Designing a helical minibinder against tubulin-specific chaperone A

An arginine projects from one helix of the target, tubulin-specific chaperone A from flowering plants, and meets aromatic and acidic side chains of the starting binder. That binder is a 78-residue pair of helices joined by a loop. All structures and binding effects here are computed rather than measured, and may be mistaken.

Target: MATLRSLKIKTSTCKRIVKELHSYEKEVEREAAKTADMKDKGADPYDLKQQENVLAESRMMIPDCRKRLEAALEDLKGILAELLEESDEKEGPEIDEARNTIAEVEQVFETTQA

Starting binder: SDLELELIEQLEDFLERLGRRMERLADFFARDLEELDLDPEGAAEYIRRAFHDLEEIYREETSLFLRRRREELEELER

Folding the sequences together gives this model.
Amino acid sequence: MATLRSLKIKTSTCKRIVKELHSYEKEVEREAAKTADMKDKGADPYDLKQQENVLAESRMMIPDCRKRLEAALEDLKGILAELLEESDEKEGPEIDEARNTIAEVEQVFETTQA
Amino acid sequence: SDLELELIEQLEDFLERLGRRMERLADFFARDLEELDLDPEGAAEYIRRAFHDLEEIYREETSLFLRRRREELEELER
Repeated sequence: MATLRSLKIKTSTCKRIVKELHSYEKEVEREAAKTADMKDKGADPYDLKQQENVLAESRMMIPDCRKRLEAALEDLKGILAELLEESDEKEGPEIDEARNTIAEVEQVFETTQA
Repeated sequence: SDLELELIEQLEDFLERLGRRMERLADFFARDLEELDLDPEGAAEYIRRAFHDLEEIYREETSLFLRRRREELEELER
């Protein structure tokens, strides 16, 4: 049974995972810049290798996070559709936020799709 | 040996990075929980989801780290 509580939870889950994704993207950006700076300055080969490992680790977080976001988006769309089908209520703050969140997540996938 | 010391340092550095990532995620969950104002049943459901997500990240990151280090050791012992 679809509920407004479940809609709120699934909406928040999507919003949180978007924040997680942005956090990982910022981490990759910082580690990539550090790696580039070390190369420009001719850092010790051992230190550069360890930094390249750190950068590779941070990059791996992104595809996993995107998978979680896709699953959460499908969950949210499903419960929203079920709720709208089962109820006469087509509007409300929880429904509005779910729709806005779906649009935000879809925009995230469009801008990061290569 | 030098290799053992290097692996220990890599593990310590990895655990520190993992700890910071998990701490950041826990902060995101705490903020959400405060803002959502859920009843106790809803809060329990959200908390279970939070632990699932944290566990998944822990498992994925540690598995990758250990696999890469195992591959390095296997190359050296070959």

Each mutant is built on the best design so far, the incumbent, and compared with it. Swaps are always in the binder, and the target's residues are marked as such.

1. Glu6 to Arg, Arg17 to Lys, Leu25 to Arg and Glu45 to Leu come together. The old residues touch target Tyr46, Val54, Glu20 and Ile9 respectively, and Arg17 also forms a salt bridge with target Glu57. The predicted effect is strongly negative. No reliable pose emerges, so blame cannot be assigned, and the starting design remains the incumbent.

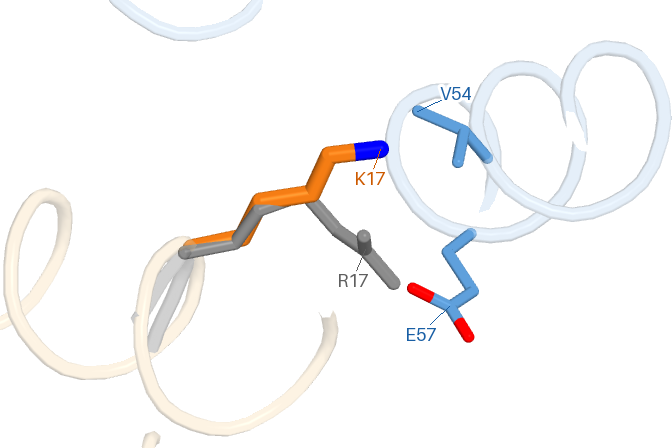
Arg17 to Lys, overlaid on the incumbent's pose near target Val54 and Glu57, with the old side chain gray, the new one orange and target residues blue. Throughout, dashed lines are the polar contacts of just the one model drawn; some don't hold up in repeat predictions, and the text doesn't count them.

2. Leu64, which rests against target Met60 from the second helix, changes to Arg. The predicted effect is large and positive. Arg64 keeps the methionine contact and adds a salt bridge to target Asp64. Its long aliphatic stem probably does the leucine's job while its charged tip reaches the acid. This mutant becomes the incumbent.

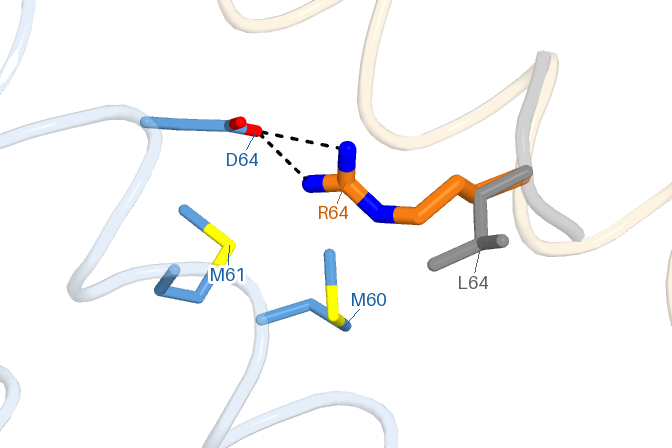
Leu64 to Arg, with target Met60, Met61 and Asp64.

3. The swaps are Glu6 to Asp, Phe14 to Ile, Phe28 to Leu and Phe65 to Tyr. Glu6 touches target Tyr46, Phe14 lies against target Glu57, and Phe65 grazes that same glutamate. Phe28 covers target Arg16, Lys19 and Glu20. Together they have a strongly negative predicted effect. Asp6 gains a hydrogen bond to target Tyr46 and Tyr65 changes little, but Ile14 has no lasting contact and Leu28 retains only target Lys19. Lost aromatic surface is a plausible cause, though no swap is isolated.

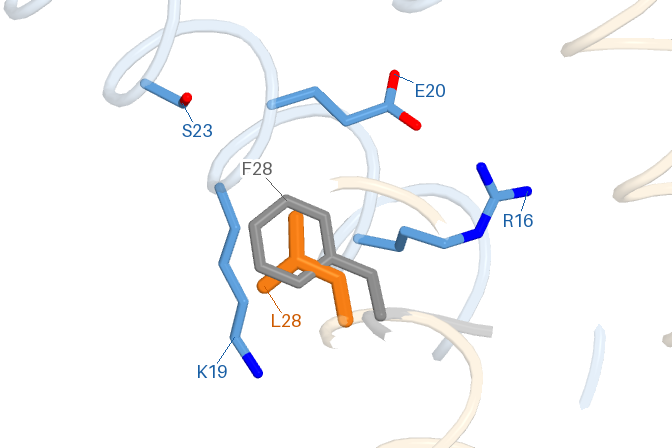
Phe28 to Leu, with target Arg16, Lys19, Glu20 and Ser23.

4. Leu38 to Ser and Asp39 to Pro alter the loop, alongside Glu61 to Leu and Glu72 to Arg. Leu38 touches target Arg5 and Ile9, and Asp39 pairs with that arginine. Glu61 meets target Met61 near target Glu57, while Glu72 hydrogen-bonds to target Asn53. The prediction is sharply negative, with no dependable placement of the binder. Removing the loop's nonpolar contact and its charge may contribute.

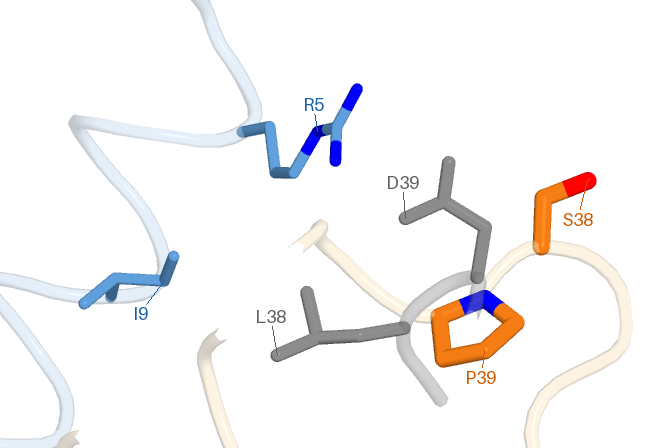
Leu38 to Ser and Asp39 to Pro, overlaid on the incumbent's pose near target Arg5 and Ile9.

5. This mutant combines Arg24 to Asn, Asp32 to His, Leu36 to Gln and Tyr46 to Asp. Arg24 hydrogen-bonds to target Ser23, Asp32 engages target Ser12 and Arg16, and Leu36 lies over target Lys8, Ile9 and Ser12. Binder Tyr46 touches target Ile9 and hydrogen-bonds to target Arg16. The effect on predicted binding is heavily negative, and the pose is unresolved. Stripping partners from around target Arg16 and Ile9 may be responsible.

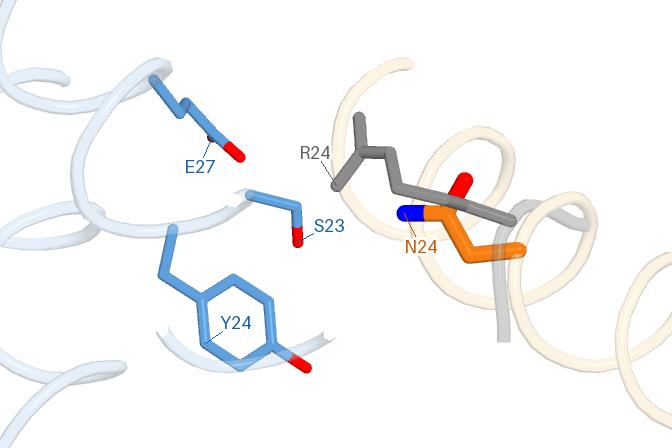
Arg24 to Asn, overlaid on the incumbent's pose near target Ser23, Tyr24 and Glu27.

6. Arg21 to Ile, Arg24 to Tyr, Phe28 to Met and Arg68 to Glu are tested together. Arg21 bridges target Glu27 and Glu57, Arg24 meets target Ser23, Phe28 covers the patch around target Arg16, and binder Arg68 hydrogen-bonds to target Asn53. A large negative effect is predicted, without a credible pose. Losing so much positive charge may suit the target's acidic stretch poorly.

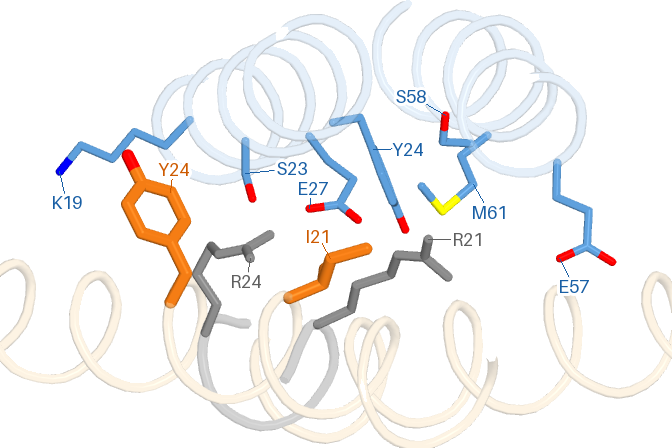
Arg21 to Ile and Arg24 to Tyr, with target Ser23, Tyr24, Glu27 and Glu57.

7. The second helix receives Asp53 to Glu, Glu61 to Ser, Arg68 to Met and Arg69 to Gln. Asp53 pairs with target Arg16, and Glu61 touches target Met61 close to target Glu57. Binder Arg68 hydrogen-bonds to target Asn53, which Arg69 only brushes. The predicted effect is positive. The longer Glu53 reaches both target Arg16 and target Arg68, although it also nears target Glu20. Ser61 removes an acid from beside target Glu57, Met68 rests on target Asn53, and Gln69 makes no stable contact. Better charge matching may explain the gain, but the swaps share the credit. All four carry forward in the new incumbent.

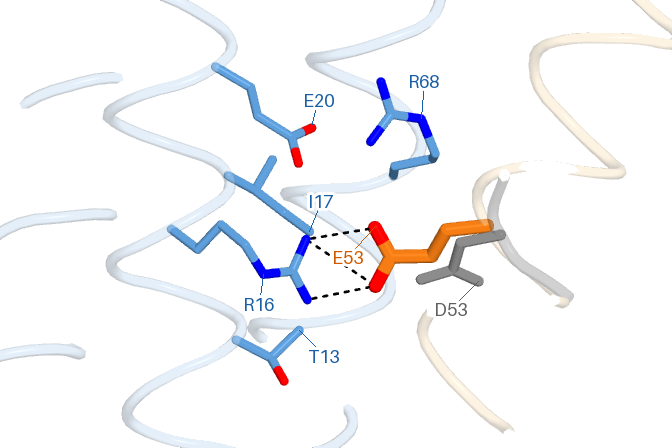
Asp53 to Glu, with target Arg16, Glu20 and Arg68.

8. Next come Arg21 to Asn, Leu25 to Asn, Leu38 to His and Asp39 to Thr. Arg21 and Asp39 supply salt bridges, to target Glu27 and Glu57 and to target Arg5, while the leucines touch target Glu20 and Ile9. The predicted effect is strongly negative, and no convincing complex forms. These neutral polar replacements probably reproduce neither the charge pairing nor the packing.

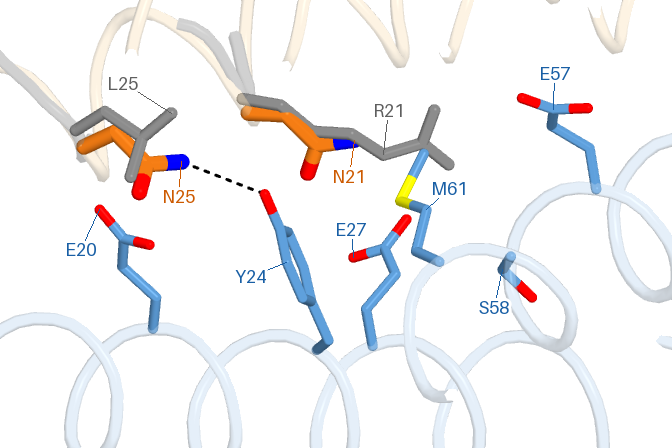
Arg21 to Asn and Leu25 to Asn, with target Glu20, Glu27 and Glu57.

9. Asp32 to Asn removes the charge from a residue that hydrogen-bonds to target Ser12 and forms a salt bridge with target Arg16. Here the predicted effect is negative. The binder adopts another pose, with Asn32 beside target Lys49 and hydrogen-bonded to target Asn53. Since the side chains are similar in size, the charge likely helps hold the original arrangement.

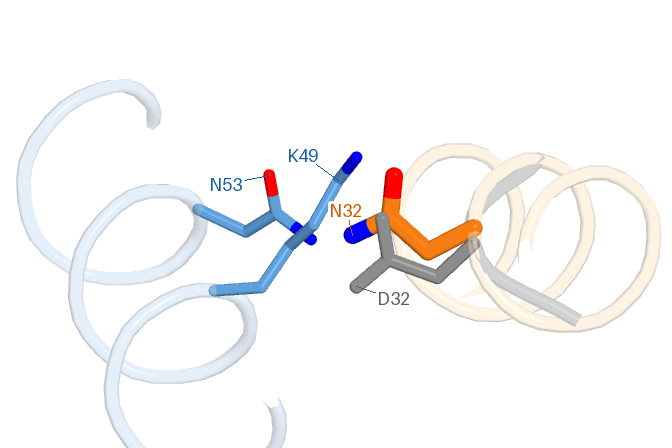
Asp32 to Asn, with the old binder overlaid on the new pose near target Lys49 and Asn53.

10. Glu6, lying against target Tyr46, becomes Gln. The predicted effect is neutral, and the incumbent stays. Gln6 makes the same contact, suggesting that charge matters little here.

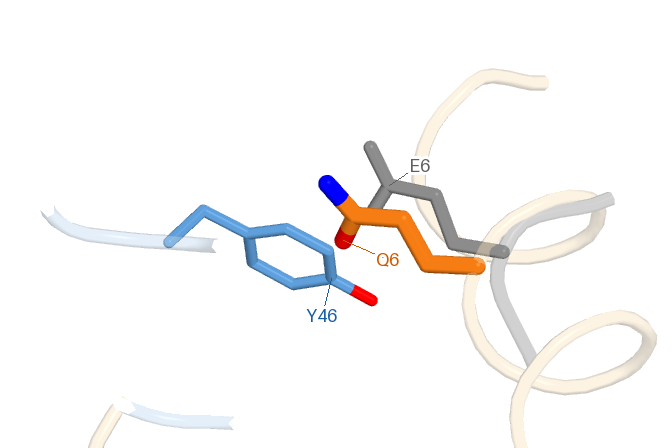
Glu6 to Gln, with target Tyr46.

11. Glu6 to Phe puts a ring in the place of the acid touching target Tyr46. The computed effect is negligible, so the swap is not kept. Phe6 contacts target Tyr46, Lys49 and Gln50, and binder Glu9 gains hydrogen bonds, but binder Gln10 loses its bond to target Tyr46. Gains and losses may cancel.

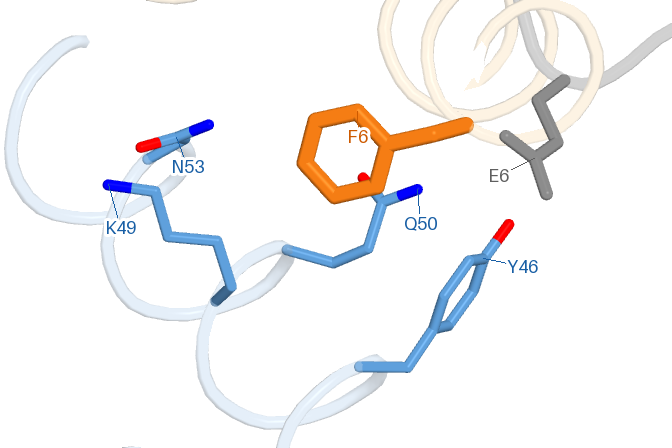
Glu6 to Phe, with target Tyr46, Lys49, Gln50 and Asn53.

12. Arg21 to Pro replaces the side chain that spans target Glu27 and Glu57 and touches target Met61. The predicted effect is severely negative, leaving no trustworthy pose. Proline removes the salt bridges and tends to break helices, so either could be the cause.

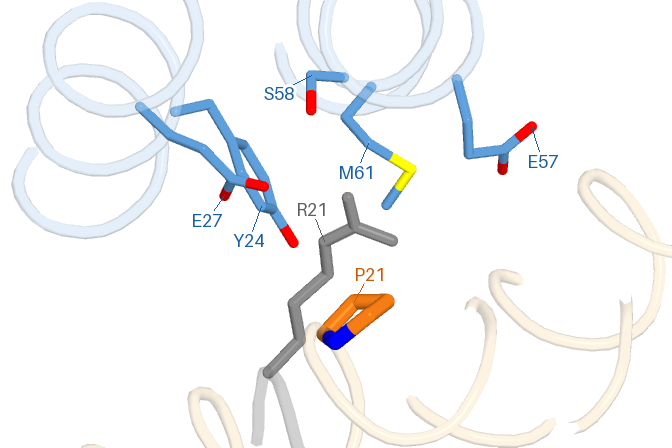
Arg21 to Pro, with target Glu27, Glu57 and Met61.

13. Glu53, paired with target Arg16 and Arg68, changes to Asn. The prediction comes out about neutral, and the incumbent is retained. The pose differs, however, with Asn53 hydrogen-bonding to target Gln50 and touching target Val54. Because the binder has moved, this says little about the acid's worth in the original pose.

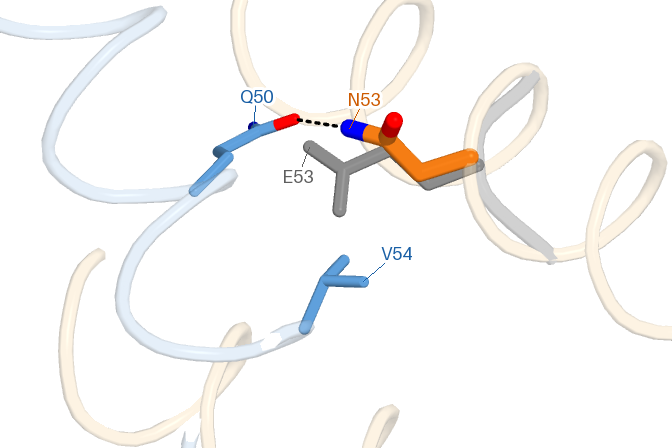
Glu53 to Asn, with the old binder overlaid on the new pose near target Gln50 and Val54.

14. Glu41 to Asp shortens a side chain that lies along target Arg5 and forms a salt bridge with it. Essentially no effect is predicted, and Glu41 stays. Asp41 hardly reaches the arginine, but binder Asp39 also pairs with it and may suffice.

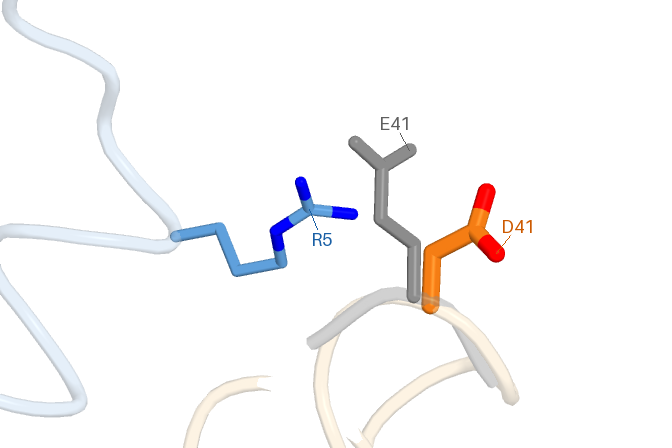
Glu41 to Asp, with target Arg5.

15. Arg17, which lies over target Val54 and pairs with target Glu57, becomes Thr. The predicted effect is large and negative. Thr17 only skims target Glu27 and Val54, and binder Arg64 picks up a salt bridge to target Glu57. Threonine probably lacks both the reach and the charge this position needs.

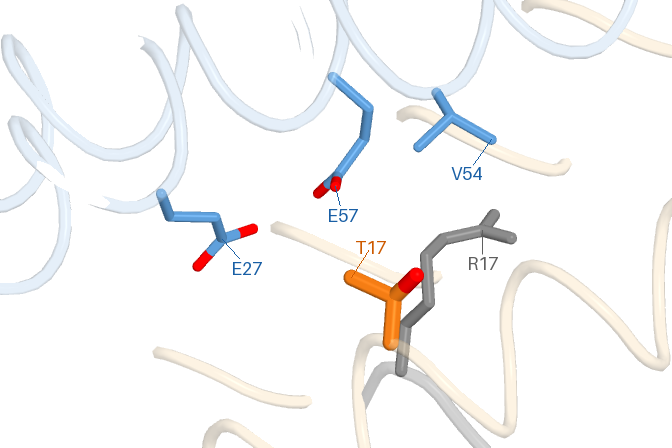
Arg17 to Thr, with target Glu27, Val54 and Glu57.

16. Arg64 to Met changes the residue that contacts target Met60 and pairs with target Asp64. Its predicted effect is strongly negative. Met64 keeps the packing but loses the salt bridge, and some distant contacts also disappear. Leucine and methionine both trail arginine here, which points to the charged tip.

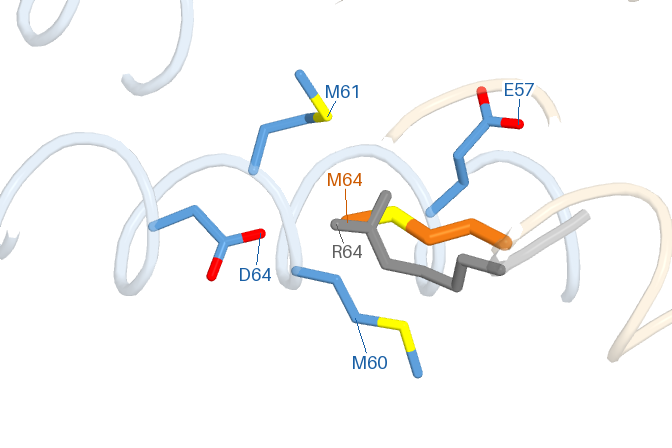
Arg64 to Met, with target Glu57, Met60, Met61 and Asp64.

The best design is mutant 7, which carries Leu64 to Arg, Asp53 to Glu, Glu61 to Ser, Arg68 to Met and Arg69 to Gln. It is predicted to be far better than the start, with a confidently modelled interface.

Final binder: SDLELELIEQLEDFLERLGRRMERLADFFARDLEELDLDPEGAAEYIRRAFHELEEIYRESTSRFLRMQREELEELER

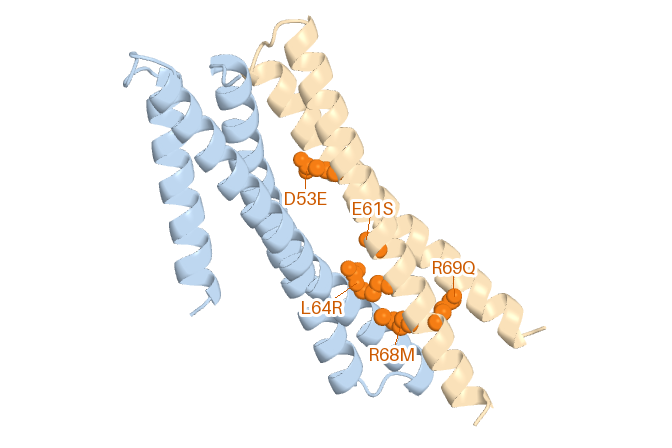
The final complex, with the target pale blue, the binder pale orange and side chains that differ from the start as orange spheres.

The predictions favor long, positively charged side chains facing the target's acids: binder Arg64 at target Asp64 and Met60, Arg17 at target Glu57 and Val54, and Arg21 between target Glu27 and Glu57. Opposite target Arg16, they favor an acid at binder position 32. The binder's Phe14, Phe28 and loop residues Leu38 and Asp39 also appear worth keeping, as does the set of swaps that includes Glu53, although that evidence comes from combined changes.

Binder position 6 tolerates quite different side chains, and position 41 accepts a shorter acid. The predictions argue against a purely nonpolar residue at 64, a short neutral one at 17, proline at 21 and removing the charge at 32.